Editing a minibinder against a DUF5666 domain-containing protein

The target is a DUF5666 domain-containing protein from unclassified Lachnospiraceae.

Target sequence: MDNNFLTQITNGTIDAVETGRGGSFVLVSYSDCPTCSRDNQQIRLNVTGNTVILDENSNRIPITDLRVGMTVNAAFSNATTRSIPPQSAAFVIQVIGRPRNDNVTIGRIVDIDRQNRSFTTISDANLSTVIRFNVADDAQIFNAFGRPMNFSGLVPGLRVRVRHAAFMTASIPPQTTAFEIRVVR

Starting binder sequence: MHRFQREYADVPFESFQDVLDAYRRYIGDPNYKISWKERIELLKFFMKQLGGSEEAVLKYFNSN

Here is the predicted structure of the unmutated complex.
């Protein structure tokens, strides 16, 4: 019997890596549309000791070697949850590329939602470009002097450079995950 | 036909652990250079050896 319970993605981008006694997972952005210019899907891939994780040279590596921004291919179960993002059991995760820095937005903070750990920017270059950023728990945040700061230090009016996931929602404004936030002058 | 299919075509697996050992040897072997497409075919081949049951495959990957 053909095993149609397997799904694969290619050229996905790692948005988050979490480890712990309650379980480990990797968030991956990907495109299910061959003509789309950006990733329009996200999946939470649950990782166990039976999941095979490979580096670029097909050497086995632990989940702790995976980094945000890496490009991966993944094989996982078709049995996905109905959550947002959907969750599935990962069979194989293969790194195919190092972190890319081409997902960077520069803009001014116009709104902050502290309860949901998010903020919204308007682009300096295009005032019609508005993006909402959900701040990853392990996101690095730096003040204008390049020193670490807490999320609480972000306030409306600050100009920031944000490194973020390739994935953006179809909502208005589009939403994505911020991994690094730098206050800029 | 892929190399893993030829190598395991006539090998009788006697236990679930034998299938797991073969799977891990090939899908994680740095000296066995295969494309992603071939890696998916390898995974499907070994899932079929686990009985072809989605339940059996998910039980394996959801437990340690």
């Amino acid at each position: 019997m053909d095993n149609n319970f397997l799904t694969q993605i290619t050229n996905g981008t790692i948005d988050a890596v979490e480890t712990g006694r309650g379980g480990s997972f990797v968030l991956v952005s990907y495109s299910d549309c061959p003509t789309c210019s950006r990733d329009n899907q996200q999946i939470r891939l649950n990782v166990t000791g039976n999941t095979v994780i490979l580096d670029e040279n097909s050497n086995r590596i632990p989940i702790t070697d995976l980094r945000v921004g890496m490009t991966v291919n993944a094989a996982f179960s078709n049995a996905t949850t109905r959550s947002i993002p959907p969750q599935s059991a990962a069979f194989v995760i293969q790194v195919i590329g190092r972190p890319r820095n081409d997902n960077v937005t520069i803009g001014r903070i116009v709104d902050i939602d502290r309860q949901n750990r998010s903020f919204t920017t308007i682009s300096d270059a295009n005032l019609s470009t508005v993006i909402r950023f959900n701040v990853a728990d392990d996101a690095q945040i730096f003040n204008a002097f390049g020193r670490p700061m807490n999320f609480s230090g972000l306030v409306p009016g600050l100009r920031v450079r944000v490194r973020h996931a390739a994935f953006m929602t179809a909502s208005i404004p589009p939403q994505t995950t911020a991994f690094e936030i730098r206050v800029v002058r | 036909m892929h190399r893993f299919q030829r190598e395991y075509a006539d090998v009788p697996f006697e236990s679930f652990q034998d299938v797991l050992d073969a799977y891990r040897r090939y899908i994680g072997d740095p000296n066995y250079k295969i494309s992603w497409k071939e890696r998916i075919e390898l995974l499907k081949f070994f899932m079929k050896q686990l009985g072809g049951s989605e339940e059996a495959v998910l039980k394996y990957f959801n437990s340690n």

All structures and binding outcomes here are predictions; none has been measured.

Trial 1 makes the edits P30H, W36K and G52F, and predicted affinity falls far below that of the starting design. The binder's W36 hydrogen-bonds to target Q8 and lies against N73, A74, A75, V92 and Q94, while its loop residues P30 and G52 only graze the target. Lysine lacks the broad ring, a plausible cause, but the variant cannot be placed reliably.

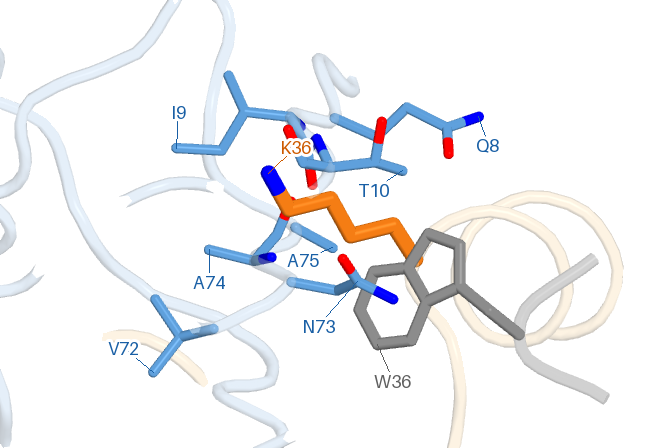
W36K overlaid on the earlier pose near target Q8, N73 and A75, with the old side chain gray, the new one orange and target residues blue. Dashes in these pictures mark polar contacts in a single prediction; only those that persist from model to model count as bonds in the text.

Trial 2, P30L with K44I, is predicted to bind much more weakly. K44, in the binder's third helix, originally touches target N3. Losing proline may loosen the loop, but with no dependable model of the complex, neither edit can be singled out.

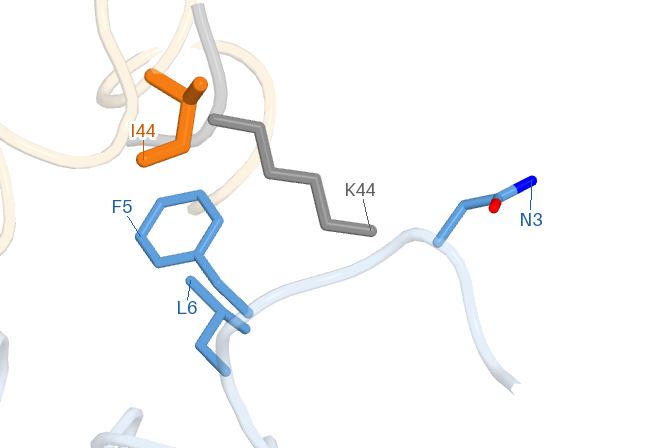
K44I beside target N3, F5 and L6.

Trial 3 pairs P30L with W36N, and predicted affinity decreases sharply. Asparagine can form hydrogen bonds but is probably too small to cover the target strands beneath the tryptophan. Its own contacts are uncertain.

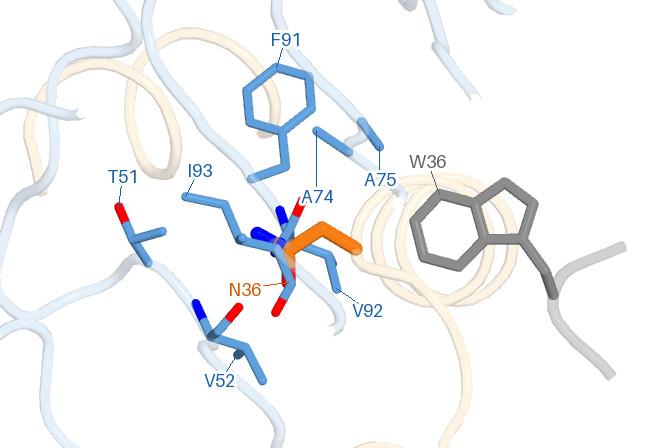
W36N overlaid on the earlier pose, near target A74, A75 and V92.

In trial 4, I40N and K44Q are predicted to destabilize the complex greatly. Binder I40, in helix 3, rests against target L6 and Q8. No clear binding position emerges, but polar asparagine would likely be a poor partner for that leucine.

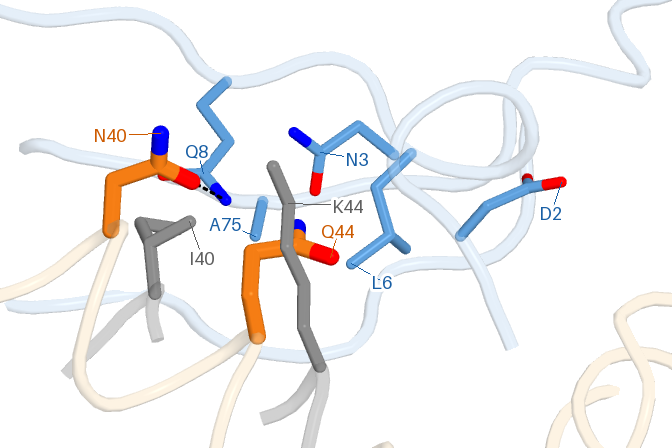
K44Q and I40N near target N3, L6 and Q8.

Trial 5 introduces Y23M and W36H, with a large decrease in predicted affinity. Y23, in binder helix 2, originally meets target V52. Both replacements are smaller and may cover less nonpolar surface, although their placement is unresolved.

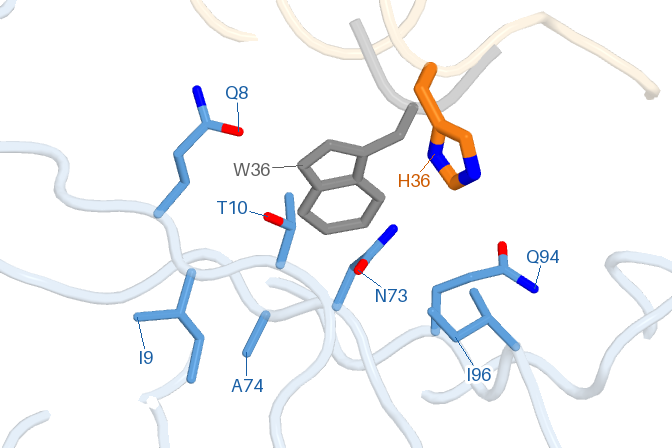
W36H overlaid on the earlier pose, near target Q8, N73 and Q94.

Trial 6 combines W36H, I40H and M47V and is predicted to bind far more weakly. All three alter the binding face of helix 3, where M47 reaches target F5, L6 and F91. A shorter or more polar set of side chains may explain why the variant finds no convincing fit.

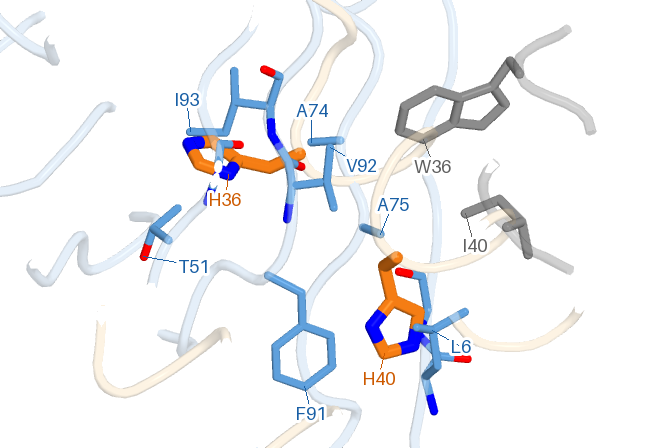
W36H and I40H overlaid on the earlier pose, near target L6, A75 and V92.

With I40Y and L43G in trial 7, predicted affinity drops steeply. Binder L43 sits against target L6 and F91. Glycine removes that side chain and tends to weaken helices, while tyrosine may crowd position 40; no trustworthy structure separates these possibilities.

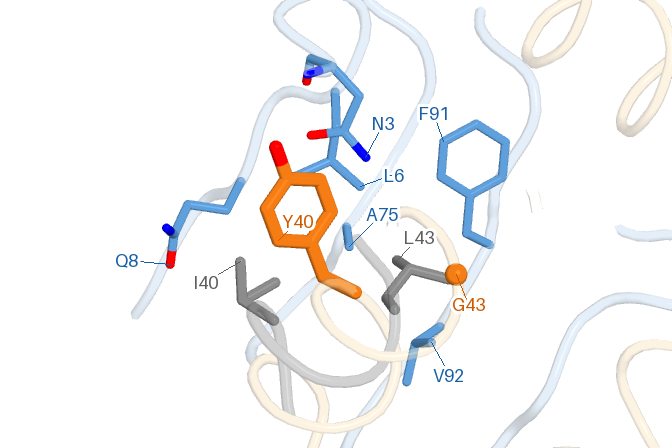
I40Y and L43G overlaid on the earlier pose, near target L6, Q8 and F91.

Trial 8, S53I with N62L, is predicted to destabilize the complex severely. Binder S53 only brushes target F5, and binder N62 only brushes T48 and A89. Such faint contacts do not explain the result, and the new ones are unknown. The starting design remains the running best.

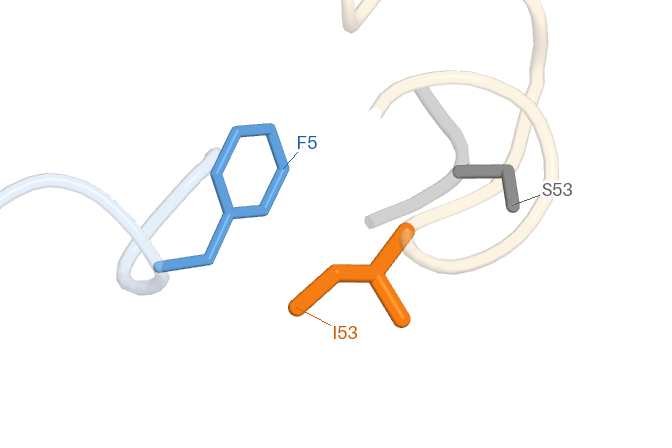
S53I overlaid on the earlier pose, beside target F5.

Trial 9 makes K44I and E54D, and the design is predicted to bind much more tightly. Position 44 still touches target N3, and position 54, in helix 4, still touches F5. Elsewhere, binder F16, Q17 and K48 gain contacts with target V52, R60 and M1, respectively, while binder I27 leaves V52, suggesting that the interface settles differently. K44I also appeared in trial 2, so the accompanying edit evidently matters. Both edits enter the running best.

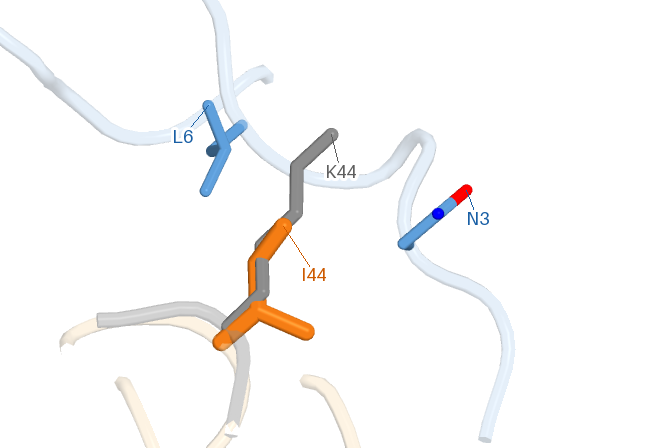
K44I near target N3 and L6.

In trial 10, I44L and F61V greatly decrease predicted affinity. Binder F61, in helix 4, contacts target N50 and F91 and has a backbone hydrogen bond with T48. Valine probably cannot reach as far and suits helices less well, but the variant's position is too uncertain to confirm this.

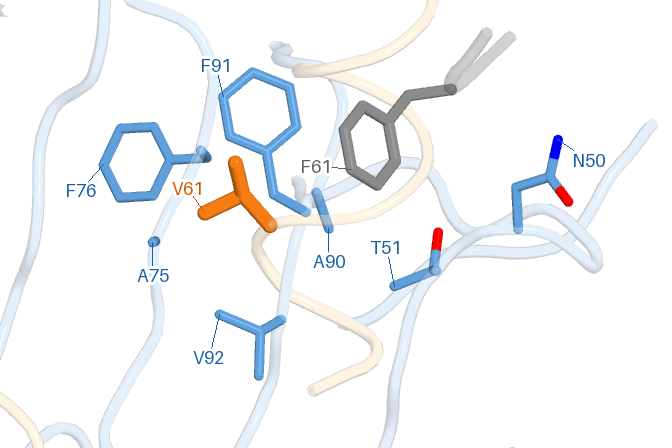
F61V overlaid on the earlier pose, near target N50 and F91.

Trial 11 combines F16L with the reversion D54E and is predicted to stabilize the complex. In helix 2, F16 touches target V52 and V92, whereas L16 touches only V52; position 54 stays against F5. Binder M47 loses target L6, and binder S63 loses a backbone hydrogen bond with T48. These losses do not explain the gain, though leucine may fit more comfortably. Both edits are carried forward.

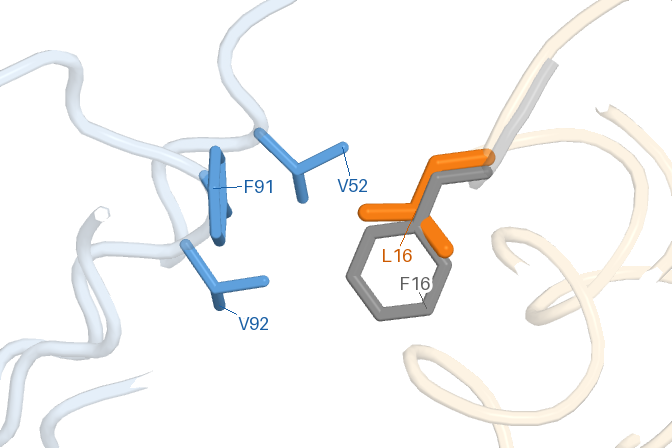
F16L near target V52, F91 and V92.

Trial 12, R24Y with F61M, is predicted to bind more weakly. R24, in helix 2, skims the target loop from N57 to N59, while tyrosine makes no lasting contact. M61 keeps target T48, N50 and F91 but loses T51, and binder I44 leaves L6. Either the lost charge or the lost ring at 61 could contribute.

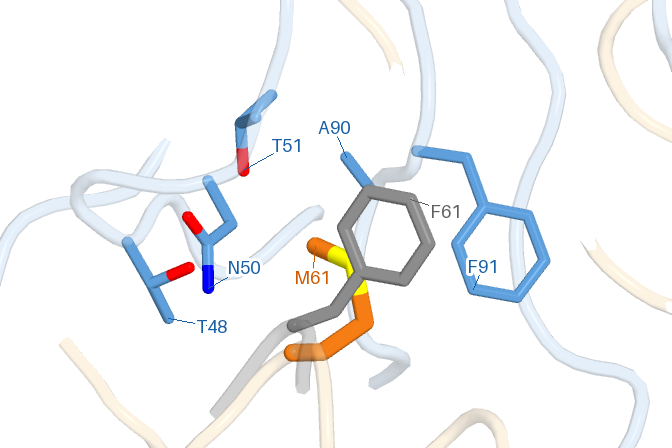
F61M near target T48, N50, T51 and F91.

Trial 13 makes Q5R, Y26F and I44M, and predicted affinity decreases. Binder positions 5 and 26 have no persistent target contact before or after. M44 keeps target L6 and adds N3, and binder S63 regains its bond with T48. The contacts leave the decrease unexplained; the cost may lie within the binder's own fold.

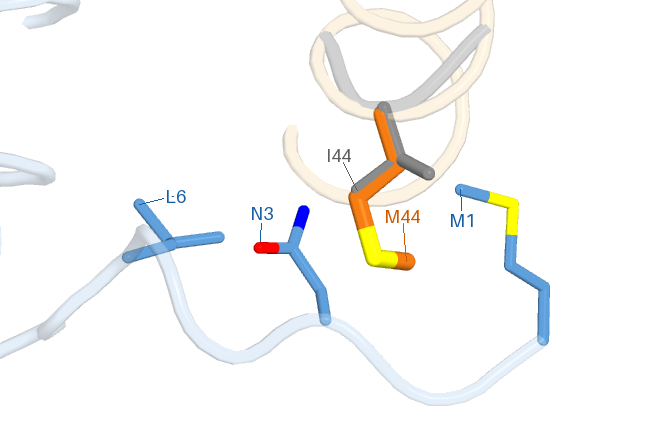
I44M near target M1, N3 and L6.

L16W and K48V, in trial 14, are predicted to destabilize the complex strongly. Binder L16 touches target V52, and binder K48 touches M1. The variant has no reliable placement, but crowding by tryptophan would agree with the earlier gain when position 16 became smaller.

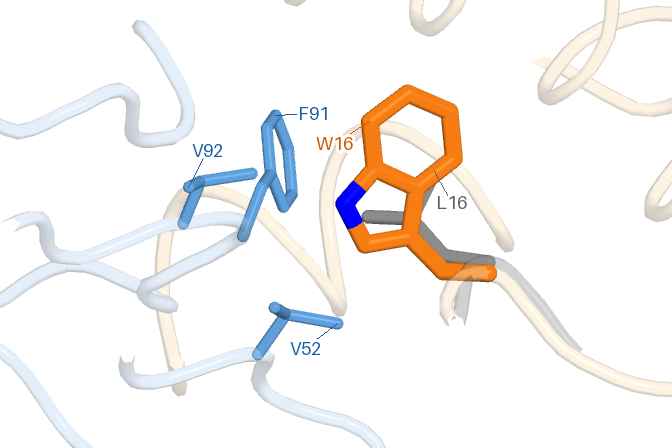
L16W overlaid on the earlier pose, near target V52, F91 and V92.

Trial 15 brings together R39K, L43F and F61M, and predicted affinity decreases markedly. K39 preserves the contact with target L54 and the hydrogen bonds to S58 and Q94, and M61 also keeps its partners. F43 retains target F91 but loses L6, and binder Q17 leaves R60. The ring at 43 may fit poorly, although F61M has now appeared in two unfavorable variants.

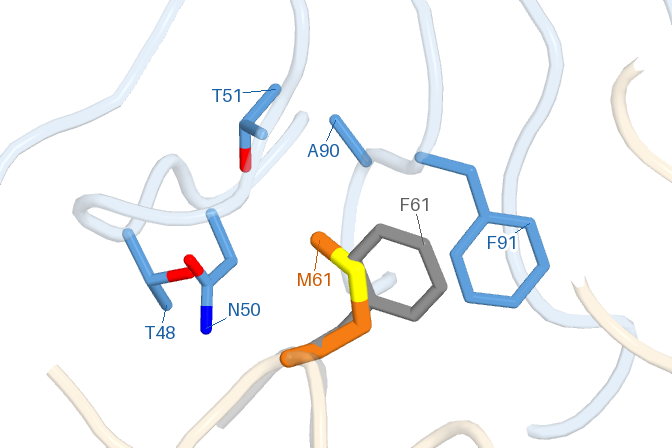
F61M among target T48, N50, T51 and F91.

Trial 16, I44R with S53T, is predicted to bind much more weakly. R44 still meets target L6, but T53 loses the light touch on F5. Binder L43 and M47 gain target V92 and F91, while binder L16 and Q17 lose V52 and R60, suggesting a shift that favors helix 3 at the expense of helix 2.

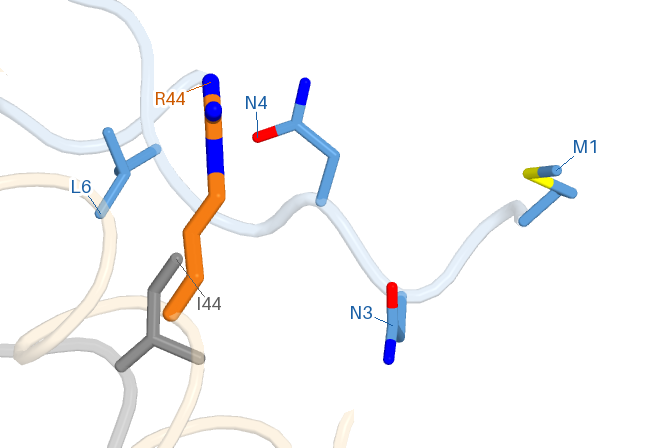
I44R near target M1, N3 and L6.

In trial 17, I34L, R39I and I44M greatly increase predicted affinity. Where binder loop residue I34 had no stable contact, L34 rests on target S58 and forms a backbone hydrogen bond with it. I39, in helix 3, gives up hydrogen bonds to target S58 and Q94, keeps L54 and adds V92, while M44 stays on L6. Binder L20 and K33 gain target L54 and N57, and binder R24 now hydrogen-bonds to S58. Isoleucine may suit the nonpolar patch while freeing S58 for other partners, but no edit is tested alone. All three join the running best.

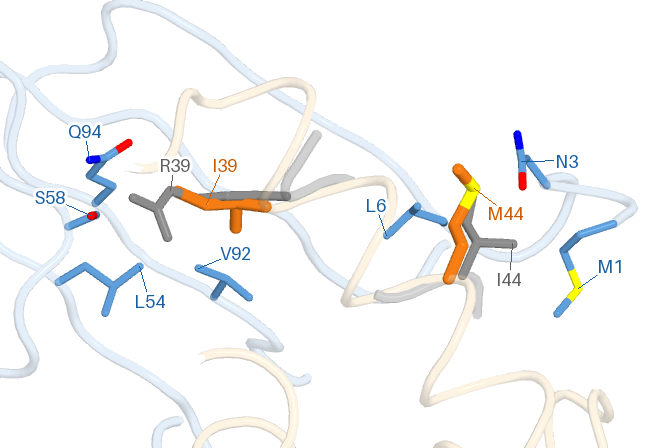
R39I and I44M near target L6, L54, S58 and V92.

Trial 18 makes L16M and E54D, leaving predicted affinity essentially unchanged. M16 keeps target V52 and D54 keeps F5, while binder L43 and M47 add V92 and F91. These conservative replacements seem tolerated together, but they are not retained.

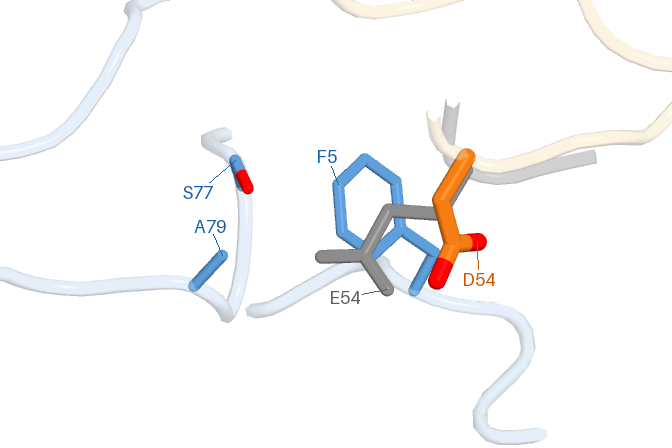
E54D near target F5, S77 and A79.

The best design overall comes from trial 17. It differs from the start by F16L, I34L, R39I and K44M, and is predicted to bind much more tightly, with a confidently modelled interface.

Final binder sequence: MHRFQREYADVPFESLQDVLDAYRRYIGDPNYKLSWKEIIELLMFFMKQLGGSEEAVLKYFNSN

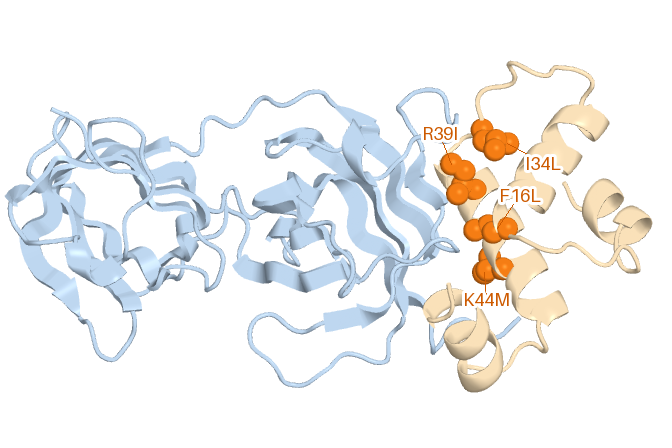
The whole final complex, with the target pale blue, the binder pale orange and side chains that differ from the start as orange spheres.

The predictions favor a largely nonpolar binder face over the target's strands: tryptophan at 36 spanning target Q8 and N73 to A75, isoleucine at 39 against L54 and V92, isoleucine at 40 by Q8, and leucine at 43 against L6 and F91. Around this core they favor methionine or isoleucine at 44 near target L6, methionine at 47 on F5, a medium-sized nonpolar residue at 16 on V52, and phenylalanine at 61 by N50 and F91. Hydrogen bonds line the edges, from binder R24 and L34 to target S58, and from binder Y60, F61, S63 and N64 to the target loop from T48 to N50.

The predictions argue against smaller polar residues at 36, polar or aromatic residues at 40, glycine or phenylalanine at 43, tryptophan at 16, arginine at 44, and replacing binder P30 or F61. Because every trial changes several residues, each of these preferences remains an inference.